# Fitting a small helical binder to dimethylarginine dimethylaminohydrolase 1

We start with a 92-residue minibinder that lays its second helix against a helix, loop and strand of our target, vertebrate N(G),N(G)-dimethylarginine dimethylaminohydrolase 1. Every structure and binding outcome here is computed, not measured.

Target sequence: MAGLGHPAAFGRATHAVVRALPESLGQHALRSAKGEEVDVARAERQHQLYVGVLGSKLGLQVVELPADESLPDCVFVEDVAVVCEETALITRPGAPSRRKEVDMMKEALEKLQLNIVEMKDENATLDGGDVLFTGREFFVGLSKRTNQRGAEILADTFKDYAVSTVPVADGLHLKSFCSMAGPNLIAIGSSESAQKALKIMQQMSDHRYDKLTVPDDIAANCIYLNIPNKGHVLLHRTPEEYPESAKVYEKLKDHMLIPVSMSELEKVDGLLTCCSVLINKKVDS

Starting binder: MELTPEQEAEAERIYRRQYKAIKLGKQTPFGIVGPDEVDADDDLTDEELADFNAIAKKHKLRFESVARAYAATGDEEELQRKLWELVADIVQ

Predicted starting complex, target first:
Amino acid sequence: MAGLGHPAAFGRATHAVVRALPESLGQHALRSAKGEEVDVARAERQHQLYVGVLGSKLGLQVVELPADESLPDCVFVEDVAVVCEETALITRPGAPSRRKEVDMMKEALEKLQLNIVEMKDENATLDGGDVLFTGREFFVGLSKRTNQRGAEILADTFKDYAVSTVPVADGLHLKSFCSMAGPNLIAIGSSESAQKALKIMQQMSDHRYDKLTVPDDIAANCIYLNIPNKGHVLLHRTPEEYPESAKVYEKLKDHMLIPVSMSELEKVDGLLTCCSVLINKKVDS
Amino acid sequence: MELTPEQEAEAERIYRRQYKAIKLGKQTPFGIVGPDEVDADDDLTDEELADFNAIAKKHKLRFESVARAYAATGDEEELQRKLWELVADIVQ
Repeated sequence: MAGLGHPAAFGRATHAVVRALPESLGQHALRSAKGEEVDVARAERQHQLYVGVLGSKLGLQVVELPADESLPDCVFVEDVAVVCEETALITRPGAPSRRKEVDMMKEALEKLQLNIVEMKDENATLDGGDVLFTGREFFVGLSKRTNQRGAEILADTFKDYAVSTVPVADGLHLKSFCSMAGPNLIAIGSSESAQKALKIMQQMSDHRYDKLTVPDDIAANCIYLNIPNKGHVLLHRTPEEYPESAKVYEKLKDHMLIPVSMSELEKVDGLLTCCSVLINKKVDS
Repeated sequence: MELTPEQEAEAERIYRRQYKAIKLGKQTPFGIVGPDEVDADDDLTDEELADFNAIAKKHKLRFESVARAYAATGDEEELQRKLWELVADIVQ
């Protein structure tokens, strides 16, 4: 999630860029491990409900990009752009097969009048799923998909914020096991690797973040939004998918909790933050 | 973009300290060398040193990028130009 740098405005968003999933996702989307076959029709219904929450229920202006059958992973738009305030960094995704996905994202962000910075360095890789913005600083996971040069370019792009790197276990993105659940609140998985990453982040930061520990790493990927007249809103995985983690989220009494299913896209490593790029577009006043 | 005299003085102090750290090759896993690792030949106040360290920590990856480019090329003129540009940007 990209948003404003001070606490009162953290989690504000006015627009969401999303992309339709292609039929080719089922057979050809990248995945870290062999798993169950994807029911593409069910994945599409889950994605439509996800988009409906952002648009119809929460009032964001949704920019829907068309599917491209030659780009099986194109629904996972998080990886191809990092947006903070008025600046959009168009990434260079770690997987070569995903690099053409940036073209439509760049066009969409240009039409939203963001300041575009492109990662063109052929030695740089960055997947947006490795980027955690806390409202105070950035943490960038170093993974198979994101390297040191990618993190350096992100730091040059968002100059107002400290940027720290965090080693990530093979096969994961940083946000495979953490995300923001509120101002100053990190949702974090219970696994050894998730807790190790959290300790590293805390060692590098001058701030003490609150944590919300969930038993299922995957369920630590949630979406926090601060919506006018609704307050704190949190999209999290359903009790049917992750009953123990859902019980943890239900303890958040000051949040409007919206359970969202993502079971089919999870089979190809898709999580809640993966399917949108959130933008806080300020109106001239 | 012009720096004020105060900004320029601050930029020169940051530049000189970081340039020295890069030339000495003193880096830590957490960034460019902190106060305990660069022998200061200046009479910095405790407050000035703390400000230095805060800037170095905040912009760690950016300073490391300049240091890495220099390590790869040995281009002294490019080091001086890139480092000054970075520091000037920081103080604005």

At the center, binder Leu61 nestles among target Ala151, Glu152, Ala155, Val163 and Thr165. Nearby, binder Lys58 hydrogen-bonds to the backbone of target Asp160. Around them are salt bridges: binder Lys57, Arg62, Arg68 and Asp89 pair with target Asp206, Asp156, Glu152 and Lys159, respectively.

We compare each mutant with the baseline, the best design so far.

## 1. Gln27 to Met

Changing Gln27 to Met in a binder loop leaves the ranking about level. Neither side chain engages the target consistently, so we keep our baseline.

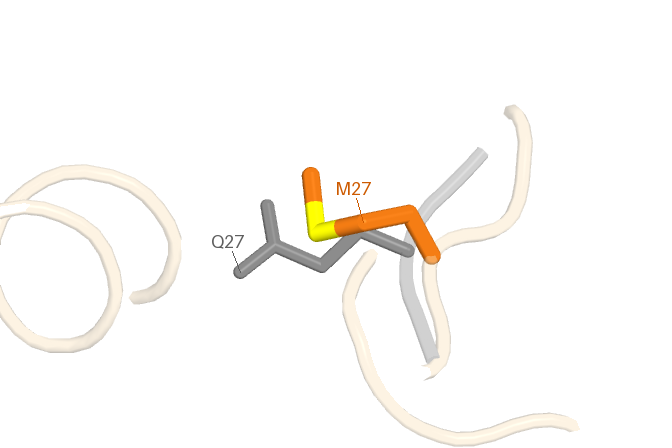
Gln27 to Met, old side chain gray and new orange, with no target residue (blue elsewhere) close enough to draw. In every panel, a dashed line is a polar contact in that particular model; only those that persist from model to model count as bonds in the text.

## 2. Leu24 to Ala and Phe30 to Gln

Together, Leu24 to Ala in the binder's first helix and Phe30 to Gln in its loop are predicted to improve binding. Position 24 has no lasting contact either way. Position 30 gives up its contact with target Met204, while binder Ser65 gains a hydrogen bond to target Glu152. That bond may help, but we cannot credit either substitution separately. Both enter the baseline.

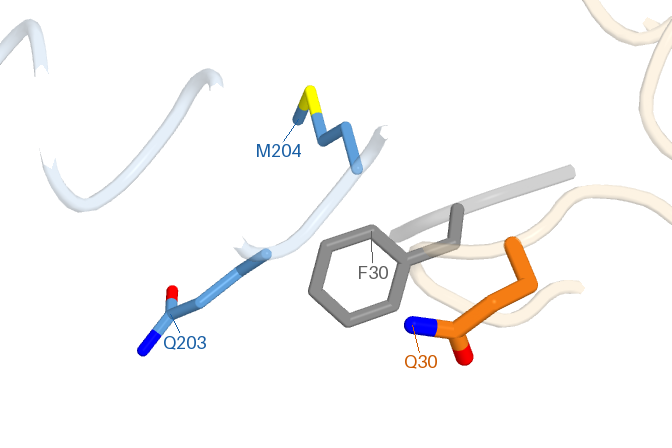
Phe30 to Gln, beside target Gln203 and Met204.

## 3. Glu12 to Arg

With Glu12 to Arg, a charge reversal in the binder's first helix, the mutant ranks lower. Neither residue holds on to the target. Elsewhere, binder Glu64 gains a hydrogen bond to target Gln148, and binder Ser65 loses its bond to target Glu152, so the effect may be indirect. We retain Glu12.

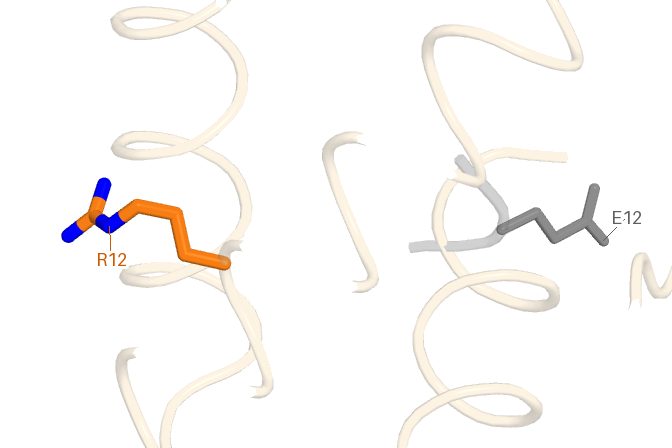
Glu12 to Arg, the old binder superimposed on the new pose, with no target residue nearby.

## 4. Glu76 to Asp

Shortening Glu76 to Asp in the binder's third helix is predicted to impair binding severely. Glu76 has no regular partner on the target, yet the mutant cannot be placed reliably. The contacts do not explain this, and the baseline stands.

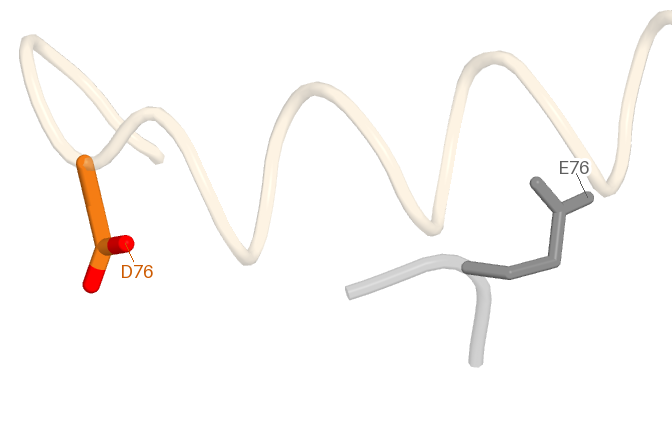
Glu76 to Asp, overlaid on the earlier pose, with no target residue in range.

## 5. Glu64 to Phe

Now take Glu64 to Phe, on the binder's second helix: it scores far above the baseline. Where glutamate only grazes target Gln148, the ring rests against both Gln148 and Glu152. Binder Pro29 also meets target Gln148, and binder Lys60 gains hydrogen bonds to target Ser164 and the backbone of target Val163.

Why would a ring suit polar neighbors? Glutamine and glutamate have hydrocarbon stems that it can cover, and removing a negative charge near target Glu152 plausibly helps too. We carry Phe64 forward.

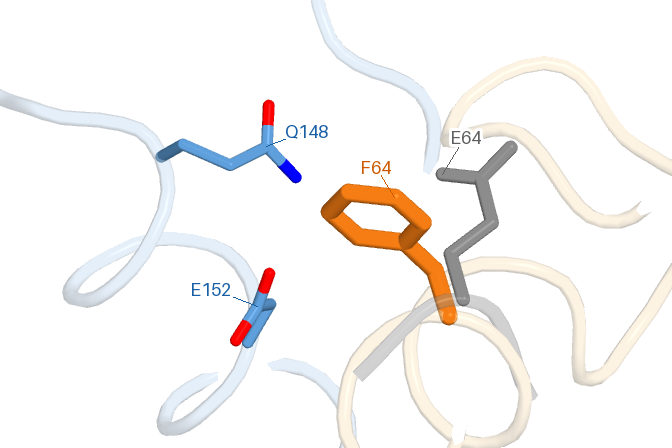
Glu64 to Phe, with target Gln148 and Glu152.

## 6. Leu61 to Ala

Trimming Leu61 to Ala on the same helix gives a much poorer predicted binder. In the baseline, leucine touches target Ala151, Ala155, Val163 and Thr165; with alanine, no dependable complex emerges. A methyl group is probably too small to fill this largely nonpolar patch between helix and strand. Leucine stays.

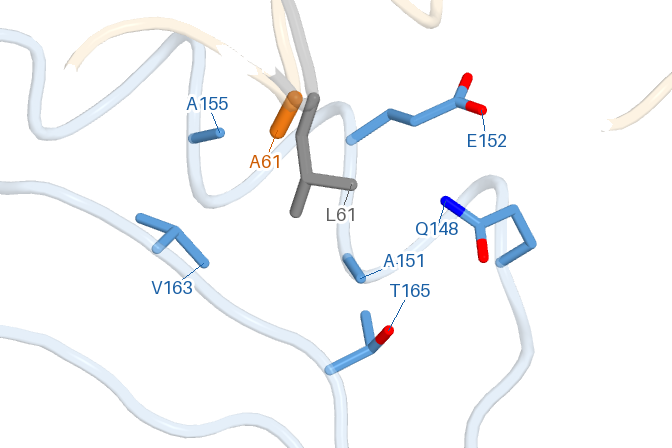
Leu61 to Ala, overlaid on the earlier pose, among target residues including Ala151, Ala155, Val163 and Thr165.

## 7. Lys58 to Tyr

Lys58 to Tyr, also in the binder's second helix, ranks far lower. Lysine lies along the target loop from Asp160 to Ala162 and bonds to its backbone. The mutant's placement is uncertain, but we can infer that a rigid ring substitutes poorly for a flexible chain tipped with an amine. We keep lysine.

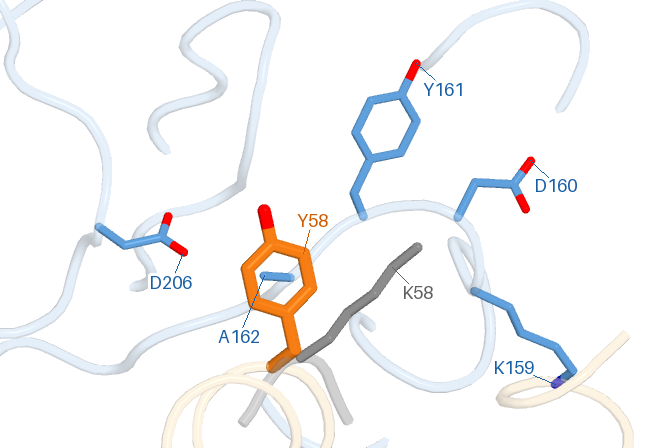
Lys58 to Tyr, near target Lys159 through Ala162 and Asp206.

## 8. Lys58 to Ser and Phe64 to Tyr

Pairing Lys58 to Ser with Phe64 to Tyr is predicted to weaken binding greatly. The binder has no convincing position on the target. Serine may be too short to follow the target loop as lysine does, but the ring's added hydroxyl is a second variable. We adopt neither.

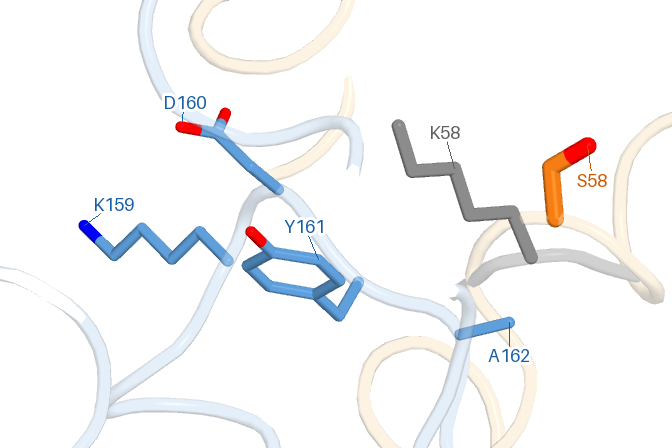
Lys58 to Ser, beside target Lys159, Asp160, Tyr161 and Ala162.

## 9. His59 to Trp

When we change His59 to Trp in the binder's second helix, the mutant scores far below the baseline. Histidine merely brushes target Lys159, which hardly explains why the modelled complex becomes unreliable. Perhaps its particular shape or polarity supports the binder locally. His59 remains.

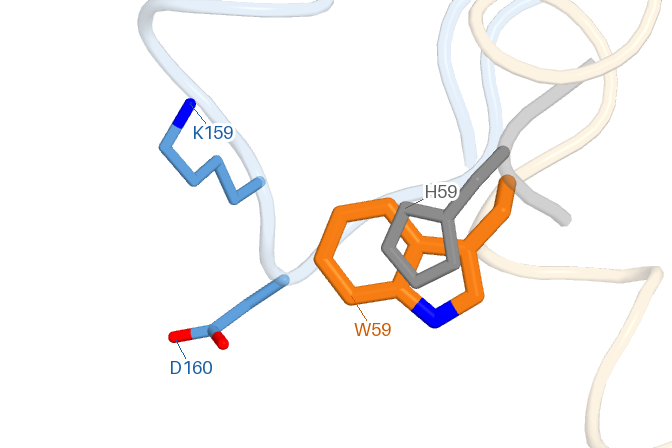
His59 to Trp, with target Lys159 and Asp160.

## 10. Arg62 to Trp and Phe64 to Lys

Combining Arg62 to Trp with Phe64 to Lys on that helix makes a far poorer predicted binder. No trustworthy arrangement appears, so consider what is removed. Tryptophan cannot reproduce arginine's salt bridge to target Asp156, and lysine offers no ring to target Gln148 and Glu152. Either loss could matter; we discard both substitutions.

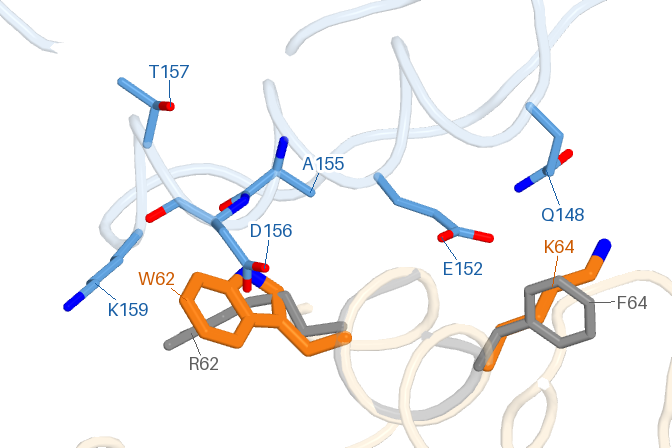
Arg62 to Trp and Phe64 to Lys, overlaid on the earlier pose, with target residues including Gln148, Glu152, Asp156 and Lys159.

## 11. Val33 to Glu and Glu76 to Asp

The mutant carrying Val33 to Glu in a binder loop and Glu76 to Asp in the third helix ranks much lower. Neither original residue maintains contact with the target, leaving the uncertain placement unexplained. Asp76 alone already carries a large penalty, so we learn little about Glu33. The baseline holds.

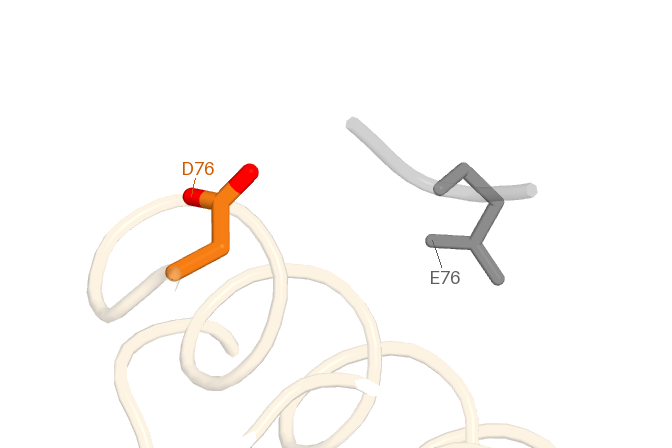
Glu76 to Asp in the double mutant, overlaid on the earlier pose, with no target residue nearby.

## 12. His59 to Asn and Phe64 to Tyr

His59 to Asn together with Phe64 to Tyr is predicted to impair binding sharply. One binder position lies by target Lys159, the other against target Gln148 and Glu152, but the new complex is too uncertain for us to read its contacts. Neither substitution is kept.

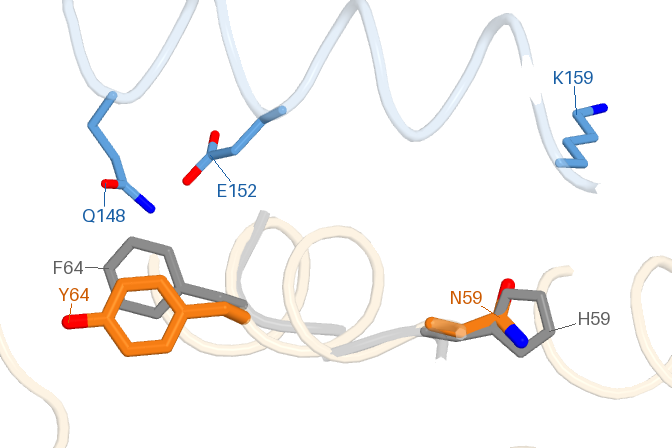
His59 to Asn and Phe64 to Tyr, with target Gln148, Glu152 and Lys159.

## 13. Phe64 to Tyr

On its own, Phe64 to Tyr scores about even with the baseline. Tyrosine still leans on target Gln148, though no longer on target Glu152. Either ring appears acceptable, and Phe64 stays.

Now think back to mutants 8 and 12. Their large drops probably trace to binder Ser58 and Asn59, respectively, although neither is tested without the tyrosine.

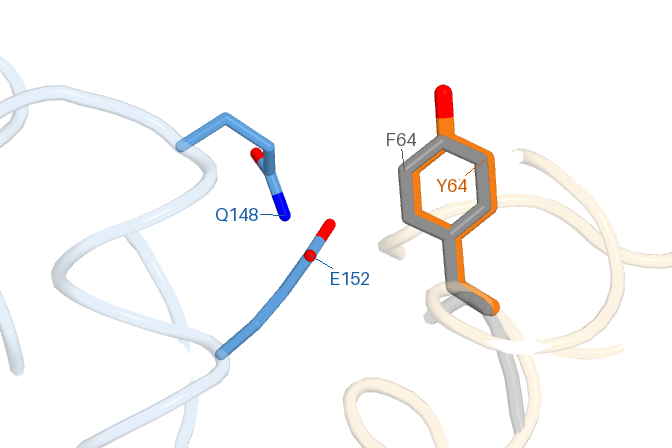
Phe64 to Tyr, beside target Gln148 and Glu152.

## 14. Ser65 to Arg and Arg68 to Asn

Ser65 to Arg plus Arg68 to Asn, further along the binder's second helix, ranks far lower. Arg65 takes over the salt bridge to target Glu152, while Asn68 disengages. But serine's hydrogen bond to target Arg149 gives way to a close encounter between positive charges. Binder Lys60 also loses its bond to target Val163, and binder Phe64 leaves target Gln148. Repulsion or crowding may shift the helix, though we cannot separate the substitutions. We keep neither.

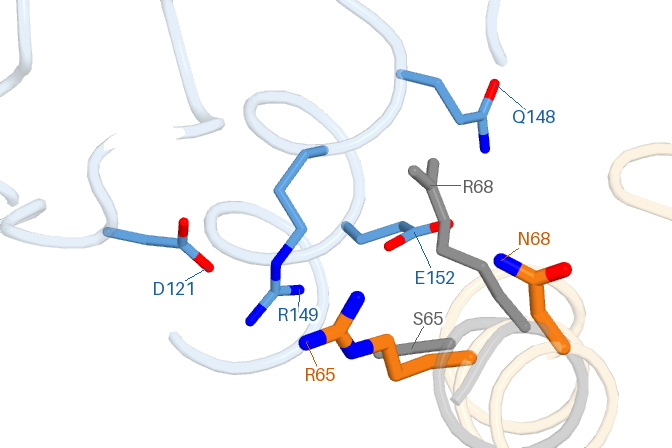
Ser65 to Arg and Arg68 to Asn, with target Asp121, Gln148, Arg149 and Glu152.

## 15. Arg62 to Lys

Changing binder Arg62 to Lys preserves the charge and is predicted to weaken binding substantially. Arginine touches target Ala155, Asp156 and Lys159, forming a salt bridge with the aspartate; lysine retains only the alanine contact. Arginine's longer reach and broad, hydrogen-bonding tip seem to matter beyond charge alone, and it stays.

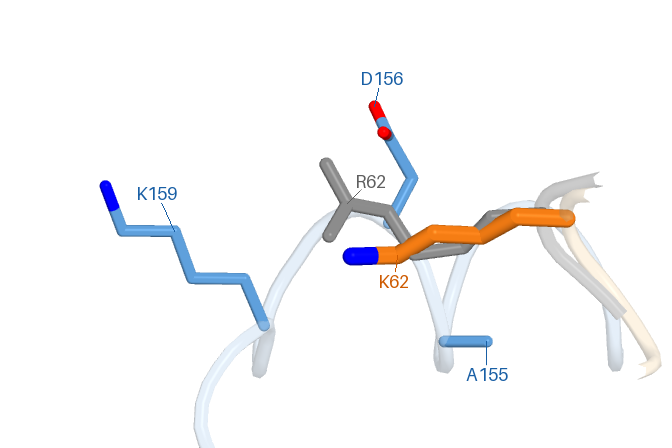
Arg62 to Lys, with target Ala155, Asp156 and Lys159.

## What this target wants

Our best design is mutant 5, carrying Leu24 to Ala, Phe30 to Gln and Glu64 to Phe. It ranks far higher than the start, with a confidently predicted interface.

Final binder: MELTPEQEAEAERIYRRQYKAIKAGKQTPQGIVGPDEVDADDDLTDEELADFNAIAKKHKLRFFSVARAYAATGDEEELQRKLWELVADIVQ

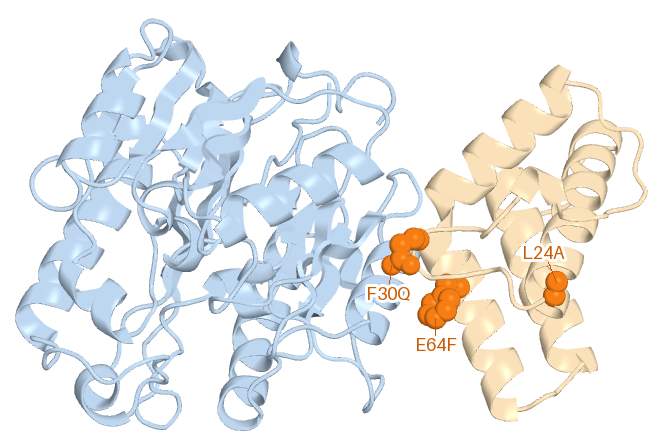
The final complex, target pale blue and binder pale orange, with side chains that differ from the start as orange spheres.

The predictions favor a binder helix with a substantial nonpolar side chain, here Leu61, between the target's helix and strand, and an aromatic ring at position 64 against target Gln148.

Around these, they favor specific polar partners: binder Lys58 along the target loop, Arg62 reaching target Asp156, a small Ser65 beside target Arg149, and Arg68 paired with target Glu152. Binder Lys60 bonds to the target strand, and binder Lys57 and Asp89 add salt bridges, though no mutant tests those positions.

Within the binder, the predictions argue against shrinking Leu61, replacing Lys58 or Arg62, and moving the arginine from position 68 to 65. They also favor leaving Glu12, His59 and Glu76 alone, even though these make little or no contact with the target.